# Editing a nanobody against a bacterial polymerase beta nucleotidyltransferase domain-containing protein

The target, a polymerase beta nucleotidyltransferase domain-containing protein: MTKKINFEKKTIKKICEENDIKYLGLFGSYARNEANQKSDVDLLVSFIKSKGFFELVQIENKFSKAFNVKVDLVTKNALNVYLKPYVNKDLKTLYNVNTR

The starting nanobody, numbered sequentially like the target: QVQLVESGGGLVQPGGRLRLSCAASGFTFRYYDFQWYRQSPGTERELVAAIFAADNKTDYGDSVKGRFTISRDNAKTTVYLEMNSLKPEDTATYYCSARFVGRTYWGRGTQVTVSS

The two are predicted to dock like this:
Amino acid sequence: MTKKINFEKKTIKKICEENDIKYLGLFGSYARNEANQKSDVDLLVSFIKSKGFFELVQIENKFSKAFNVKVDLVTKNALNVYLKPYVNKDLKTLYNVNTR
Amino acid sequence: QVQLVESGGGLVQPGGRLRLSCAASGFTFRYYDFQWYRQSPGTERELVAAIFAADNKTDYGDSVKGRFTISRDNAKTTVYLEMNSLKPEDTATYYCSARFVGRTYWGRGTQVTVSS
Repeated sequence: MTKKINFEKKTIKKICEENDIKYLGLFGSYARNEANQKSDVDLLVSFIKSKGFFELVQIENKFSKAFNVKVDLVTKNALNVYLKPYVNKDLKTLYNVNTR
Repeated sequence: QVQLVESGGGLVQPGGRLRLSCAASGFTFRYYDFQWYRQSPGTERELVAAIFAADNKTDYGDSVKGRFTISRDNAKTTVYLEMNSLKPEDTATYYCSARFVGRTYWGRGTQVTVSS
């Protein structure tokens, strides 16, 4: 049984603006519509200014509360050559600061 | 088989020092960010220190900044936590954690007790 989450645009925009997010994308099982009740939400993120690990955990928790599900944030710096094509294949943009 | 095995804990007096080790196996070590967490009875796990895989940048909780140092050795597939100027409030079970793209592995923990 697939699980679906409302990725409300206003909520996402607020969190992204408050936390200096440049880009936010959805990948993994939720992007493929294959998520179940145990699935985490996988988000690819980049920031206008770099963040320490503690800040990343705080931002991750904000998304988790907003979506009422465990969220795993992955930074673009964490991608390697093996993982990058896998993520980019499924990637769906949720927020981009440069769309005006 | 994924394993994270912490060692190096023990009983130490205030002001003392310890070095914790986290030996990792069963996955590609260089891809993973590593963290040390700690937990006292009746409390939630607290993030203590982290090291990023991509650039080896480190980050620390305010209560341990300047006293603790996280490091990693890719050749030995081991993460370390150097703990200096230990205080009674540092008493906890310390857990090594490895994280990569929605996967988090935990060790079983090692006890650190700081007591006068």

All structures and outcomes here were computed from models of the interface, and none was measured.

## 1. Trial with F34L/A54Y

We began with F34L/A54Y. The binder's F34, in CDR1, had no steady contact with the target, while its A54, in CDR2, just grazed the target's helical N77.

The pair brought a predicted gain and became the incumbent, our running best. L34 made no steady contact either, but Y54 packed on N77, and the binder's D33 now rested against the target's F53. Tyrosine plausibly reached a surface that alanine was too short to cover, though L34 may have helped by reshaping CDR1.

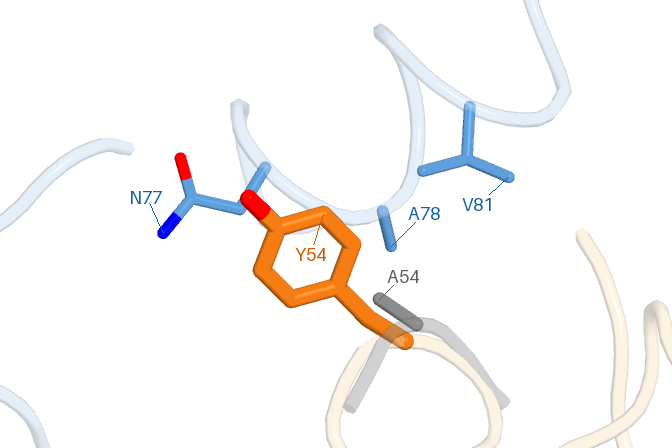
A54Y near the target's N77, A78 and V81, with the old side chain gray, the new one orange and target residues blue. Each close-up shows one of several predicted models, with close polar atoms joined by dashes; only those that persist from model to model count as bonds in the text.

## 2. Trial with F52W

Next came F52W, in CDR2. The binder's phenylalanine lay against the target's G52, F53 and L56, where a loop runs into a helix.

The result was a predicted loss. Tryptophan kept F53 and L56 but gave up G52. A larger ring offers more surface only if it can settle into place, and this site seemed to fit phenylalanine better.

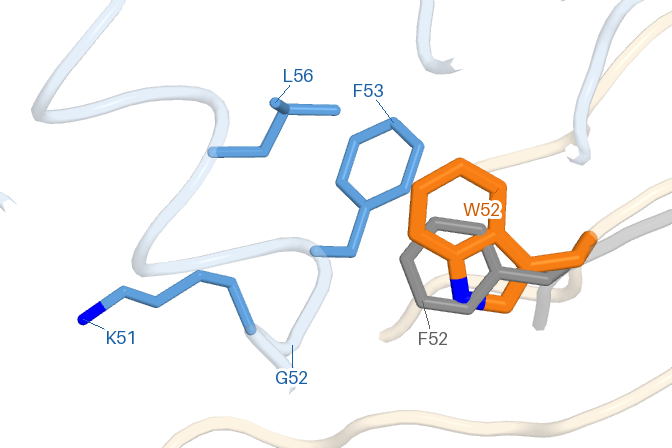
F52W beside the target's K51, G52, F53 and L56.

## 3. Trial with T28I/F100H

The binder's T28, in CDR1, had no steady partner, and its F100, in CDR3, was packed on the target's loop residue Y82.

T28I/F100H gave a predicted gain, and both edits were carried forward. I28 found no steady contact, whereas H100 hydrogen-bonded to the target's N80 and packed on L83. Histidine offers a flat ring with polar nitrogens, which could suit a spot where an amide lies near a leucine. That is only an inference, since I28 arrived with it.

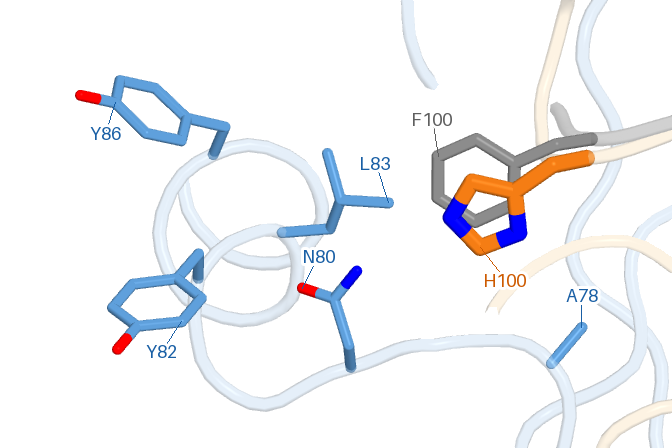
F100H among the target's N80, Y82, L83 and Y86.

## 4. Trial with Q35V/D59R

Q35V/D59R changed two residues facing the same target helix. The binder's Q35, in CDR1, packed on the target's F53. Its D59, in CDR2, touched the target's G52 and F54 and hydrogen-bonded to the backbone of F53 and F54.

A large predicted loss followed, and the variant could not be placed on the target with confidence. Why might that be? Backbone NH groups at the start of a helix welcome a carboxylate, and arginine cannot play that part. Valine's shorter reach may also have mattered.

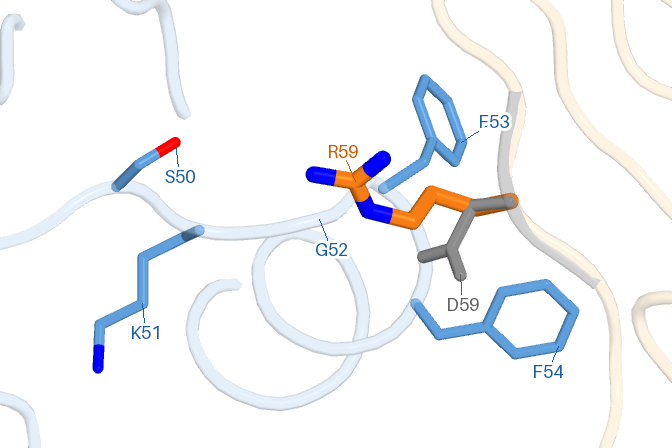
D59R near the target's G52, F53 and F54, with the variant laid onto the earlier design's pose.

## 5. Trial with F52Q/R99Y

Here F52Q was paired with R99Y in CDR3. The binder's F52 covered the target's G52, F53 and L56, while its R99 formed salt bridges with the target's E60 and D72 and a hydrogen bond to the backbone of L73.

This was a large predicted loss, with no reliable binding arrangement. Putting a polar amide against a hydrophobic patch was one plausible cost, but we could not separate it from the change at 99.

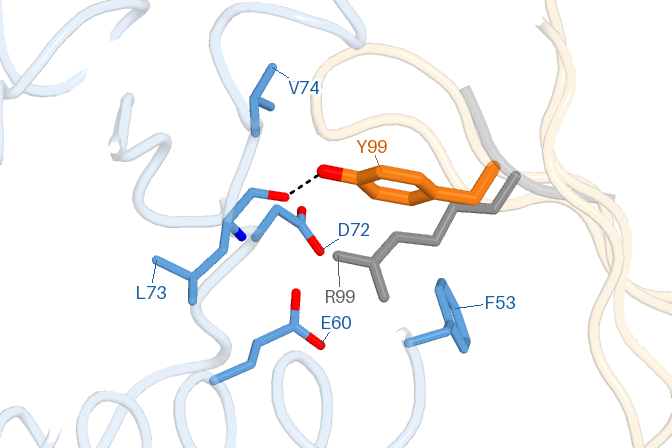
R99Y near the target's F53, E60, D72 and L73.

## 6. Trial with F52I/R99N

F52I/R99N revisited the same binder residues, the ring on the target's G52, F53 and L56 and the arginine bonded to E60, D72 and L73.

Again the predicted loss was large, and the model settled on no trustworthy complex. Isoleucine is hydrophobic, but its branched shape may be a poor substitute for a flat ring. Asparagine, short and polar, could equally have been responsible.

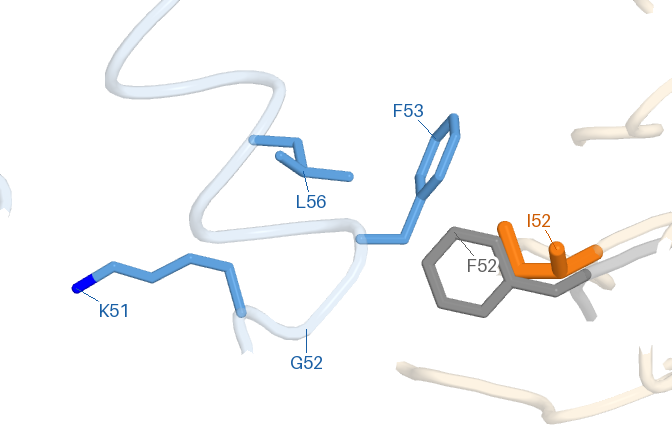
F52I beside the target's G52, F53 and L56.

## 7. Trial with Y31F/Q35F

Now to CDR1, with Y31F/Q35F. The binder's Y31 rested on the target's loop residue N80, and its Q35 on the target's F53.

The variant suffered a large predicted loss. F31 touched N80 and Y82, and F35 still met F53, so locally little looked amiss. Elsewhere, though, the binder's F52 left the target's G52, and its R99 lost the hydrogen bond to L73. A bulky ring at 35 may have nudged the binder out of position, although the missing hydroxyl at 31 could also have counted.

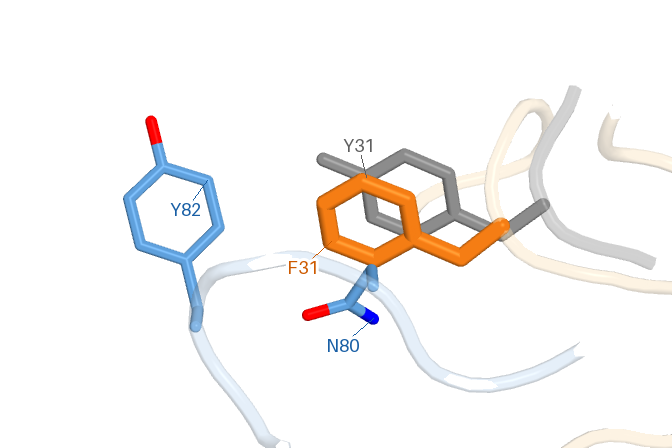
Y31F next to the target's N80 and Y82.

## 8. Trial with Y31P/V101I

In Y31P/V101I, the first edit replaced the binder's tyrosine on the target's N80. The second lengthened a CDR3 valine nestled against the target's F27, V74 and L83.

Together they produced a predicted loss. P31 had no steady contact, and I101 held only V74. Packing had thinned at both sites, so either edit might have been the cause.

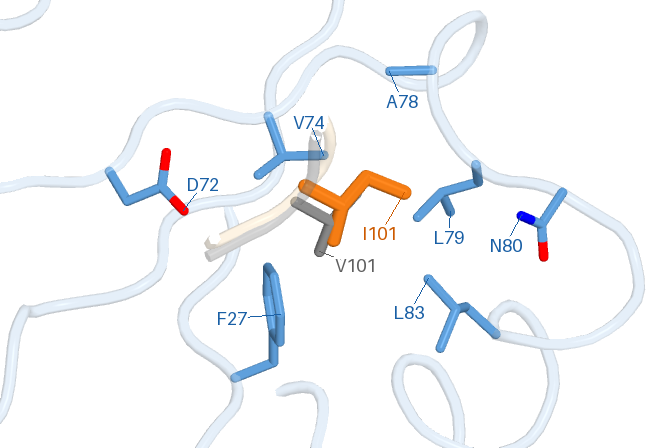
V101I among the target's F27, V74, L79 and L83.

## 9. Trial with D33I/H100V

The binder's D33 lay against the target's F53, and its H100 bonded to the target's N80 while packing on L83. D33I/H100V made both positions branched and hydrophobic.

The predicted loss was large. I33 stayed on F53, but V100 only brushed D72 and L83, with no bond to N80. The binder's Y31 picked up the target's Y82, while its F52 slipped off G52. Valine probably lacked histidine's reach, and isoleucine may have disturbed the fit around F53.

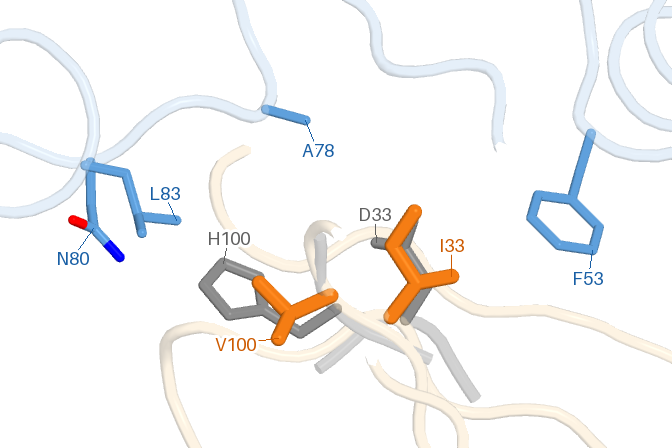
H100V and D33I with the target's F53, A78, N80 and L83.

## 10. Trial with F52M/Y54A

Both edits in F52M/Y54A fell in CDR2, where the binder's F52 packed on the target's G52, F53 and L56, and its Y54 on N77.

We saw a large predicted loss. M52 retained only F53, and A54 had no steady contact. The binder's framework L47 gained the target's V57, but its D33 came away from F53 and its D59 stopped packing on G52. Removing both rings apparently loosened this side of the interface.

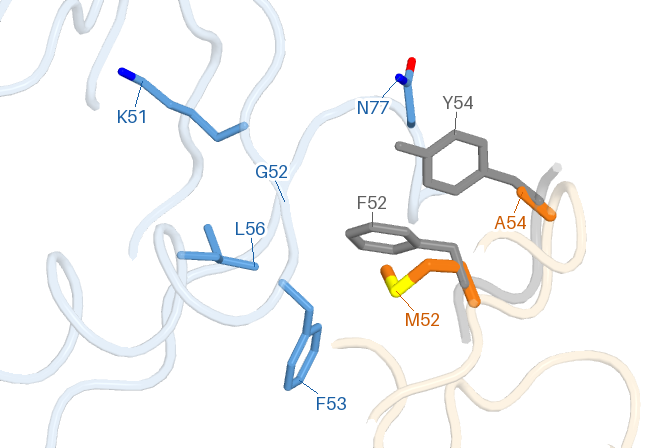
F52M and Y54A with the target's G52, F53, L56 and N77.

## 11. Trial with Y54T/H100I

Y54T/H100I replaced the binder's tyrosine on the target's N77 and its histidine on the target's N80 and L83.

The outcome was a predicted loss. T54 only skimmed N77, and I100 had no steady partner. The binder's I28 and Y31 now met the target's Y82, and its V101 traded V74 for Y86, while its R99 let go of D72 and L73. The binder seemed to have shifted, with the new contacts failing to repay the old.

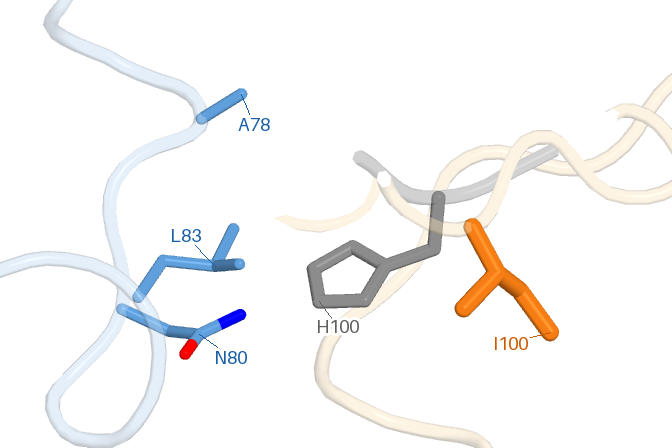
H100I near the target's A78, N80 and L83.

## 12. Trial with V101I

What about V101I alone? The binder's valine sat against the target's F27, V74 and L83, and isoleucine added just one carbon.

That was enough for a predicted loss. Yet I101 kept all those partners and also reached L79, so the contacts do not explain the result. Perhaps valine already filled the available space, and anything larger strained the fit.

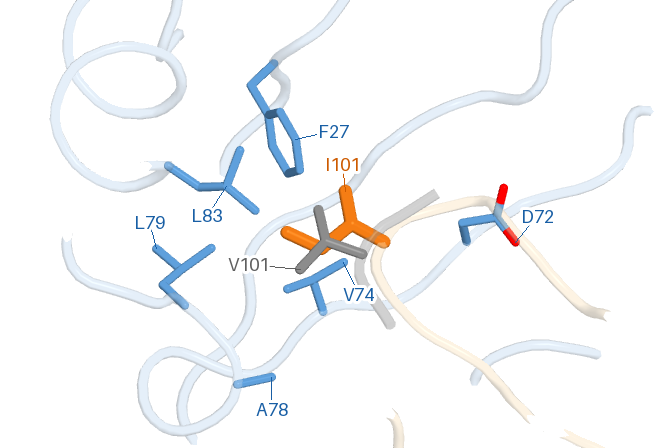
V101I surrounded by the target's F27, V74, L79 and L83.

## 13. Trial with Y31H/V101G

Y31H/V101G put a smaller ring where the binder touched the target's N80 and removed the side chain packed on the target's F27, V74 and L83.

A large predicted loss resulted. H31 still lay on N80, but G101 made only glancing contact with V74 and A78. The binder's D33 and Y54 lost the target's F53 and N77, respectively, and its G102 lost a backbone hydrogen bond to D72. An emptied hydrophobic site and a floppier CDR3 were the likelier causes, though H31 may have contributed.

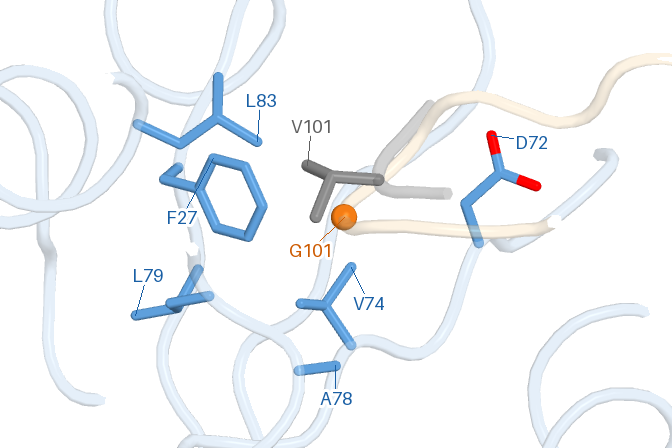
V101G amid the target's F27, V74, A78 and L83.

## 14. Trial with R99L

R99L replaced the binder's arginine, which was salt-bridged to the target's E60 and D72 and hydrogen-bonded to the backbone of L73.

This edit delivered a predicted gain, and the variant became the incumbent. L99 packed on the target's F53. The arginine's bonds were gone, as was the backbone hydrogen bond from the binder's G102 to D72. Charged groups pay a price for shedding water, so compact hydrophobic packing may have been the better bargain. It also suggested that lost salt bridges alone did not explain trials 5 and 6.

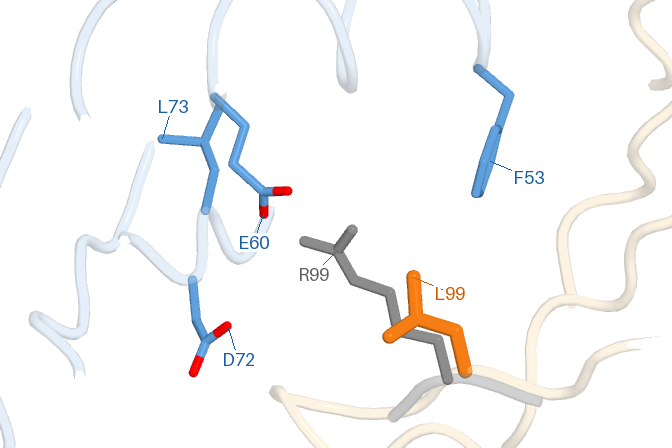
R99L near the target's F53, E60, D72 and L73.

## 15. Trial with D33Y

With L99 in place, D33Y changed the binder's small CDR1 residue lying against the target's F53.

It incurred a large predicted loss, and no dependable complex emerged. With several binder side chains already gathered around F53, there may have been no room for tyrosine. The aspartate itself may also have mattered, since isoleucine here had been part of a losing pair.

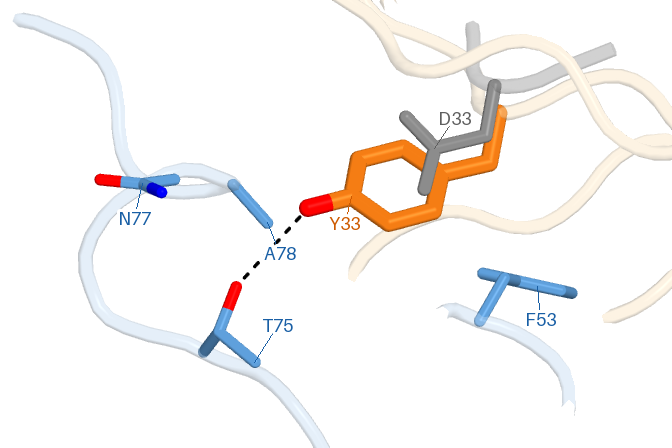
D33Y near the target's F53, T75, N77 and A78.

## 16. Trial with D55N

D55N neutralized a binder aspartate in CDR2 that had no steady contact with the target.

The prediction was essentially unchanged, and the incumbent stayed. N55 also remained clear of the target, although the binder's V101 regained a contact with the target's F27 that had lapsed in the incumbent. The charge at 55 seemed to matter little.

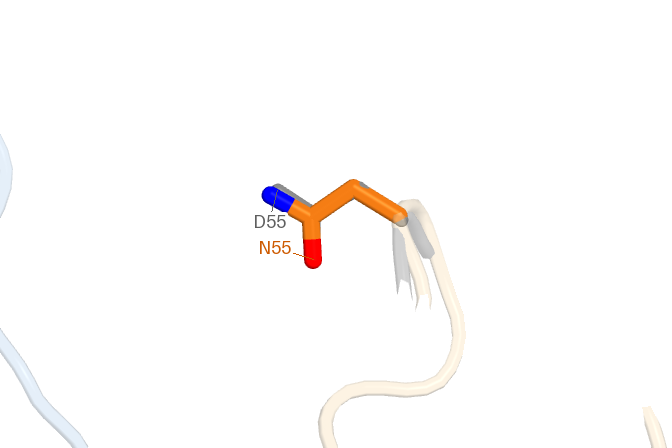
D55N, with no target residue close enough to be drawn.

## 17. Trial with D33P/G102A

The binder's D33 touched the target's F53, and its G102, in CDR3, lightly brushed the target's strand residue D72. D33P/G102A changed both.

The pair led to a large predicted loss, leaving the binder's placement uncertain. Proline restricts the backbone, and alanine disfavors some conformations open to glycine, so either could have distorted its loop.

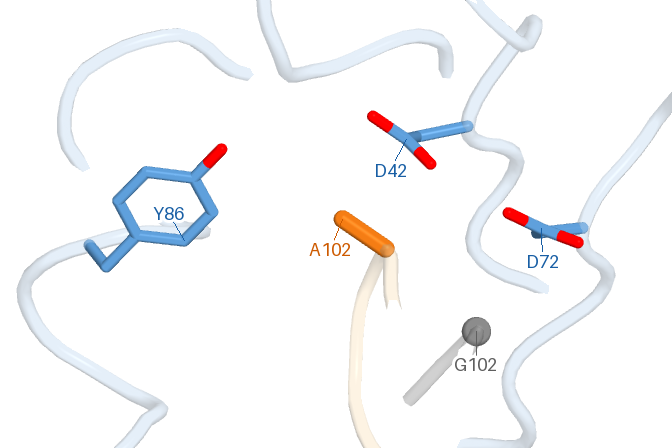
G102A near the target's D42, D72 and Y86.

## 18. Trial with Q35R

Q35R put a longer, charged side chain in place of the binder's glutamine on the target's F53.

Here the predicted loss was large, with no convincing bound position. Arginine probably brought too much length and charge to a tight, hydrophobic site. Valine and phenylalanine had also appeared here in losing pairs, consistent with a preference for glutamine's size and neutral amide.

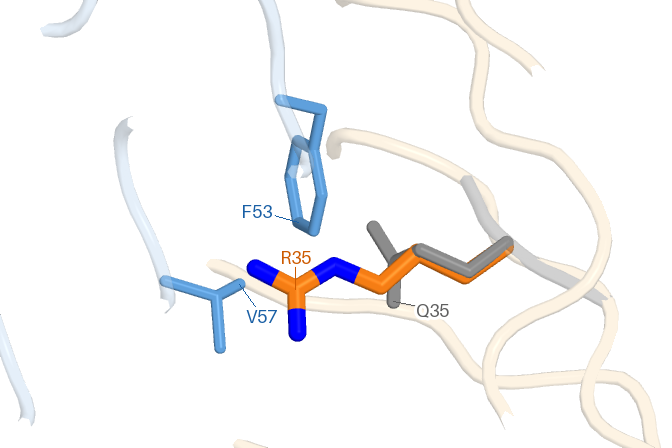
Q35R near the target's F53 and V57, with the variant laid onto the earlier design's pose.

## 19. Trial with D59Y/H100V

The binder's D59 packed on the target's G52 and F54 and bonded to the backbone of F53 and F54. Its H100 now touched only the target's L83.

D59Y/H100V gave a large predicted loss, and the model could not position the binder confidently. Tyrosine, like arginine, presumably could not cap the helix as aspartate did. But V100 had appeared in a losing pair before, so the blame could not be assigned.

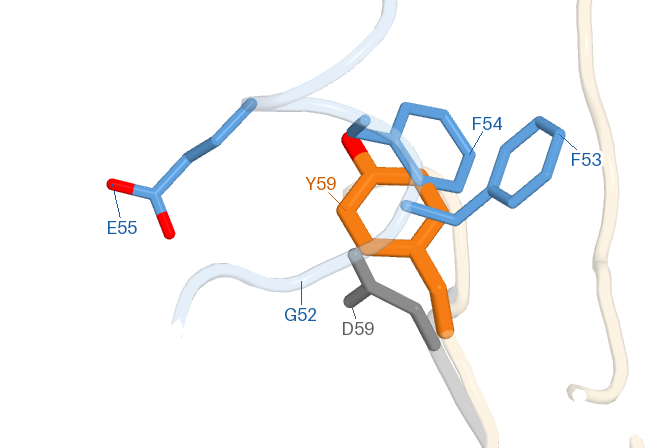
D59Y near the target's G52, F53, F54 and E55, with the variant laid onto the earlier design's pose.

## What this target wants from a binder

The best design came from trial 14 and carried T28I/F34L/A54Y/R99L/F100H. It showed a large predicted gain over the start, with an interface modelled at moderate confidence.

Its sequence was: QVQLVESGGGLVQPGGRLRLSCAASGFIFRYYDLQWYRQSPGTERELVAAIFAYDNKTDYGDSVKGRFTISRDNAKTTVYLEMNSLKPEDTATYYCSALHVGRTYWGRGTQVTVSS

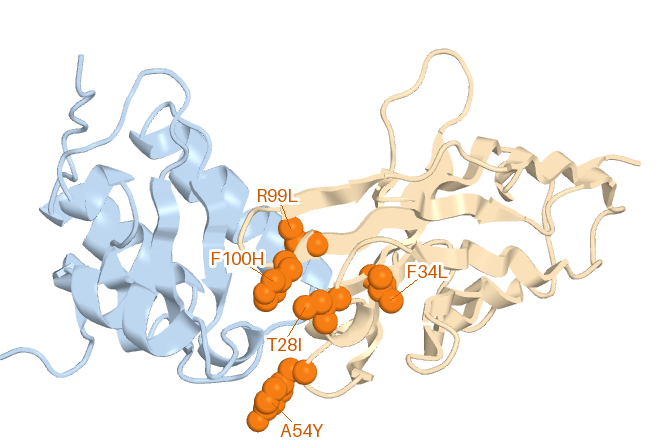
The whole final complex, with the target pale blue, the binder pale orange and side chains that differ from the start as orange spheres.

The predictions favored a close fit around the target's F53, which met the binder's D33, Q35, L47, A50, F52, D59 and L99. Single edits supported phenylalanine over tryptophan at binder position 52, aspartate over tyrosine at 33, glutamine over arginine at 35, and hydrophobic leucine over salt-bridging arginine at 99. Aspartate at 59 appeared suited to the backbone of the target's F53 and F54, though it was only ever changed in pairs.

At the neighboring patch, the predictions favored a compact valine at binder position 101, against the target's V74 and L83. More tentatively, they favored rings on the binder nearby: H100 on the target's L83, Y31 on N80 and Y54 on N77.

What they disfavored was extra bulk at binder positions 33, 35, 52 and 101 and, on the evidence of paired edits, stripping away the rings, the valine at 101 or the carboxylate at 59. Additional contacts did not guarantee stronger predicted binding, and the side chains that fared best seemed to be those that matched the space available.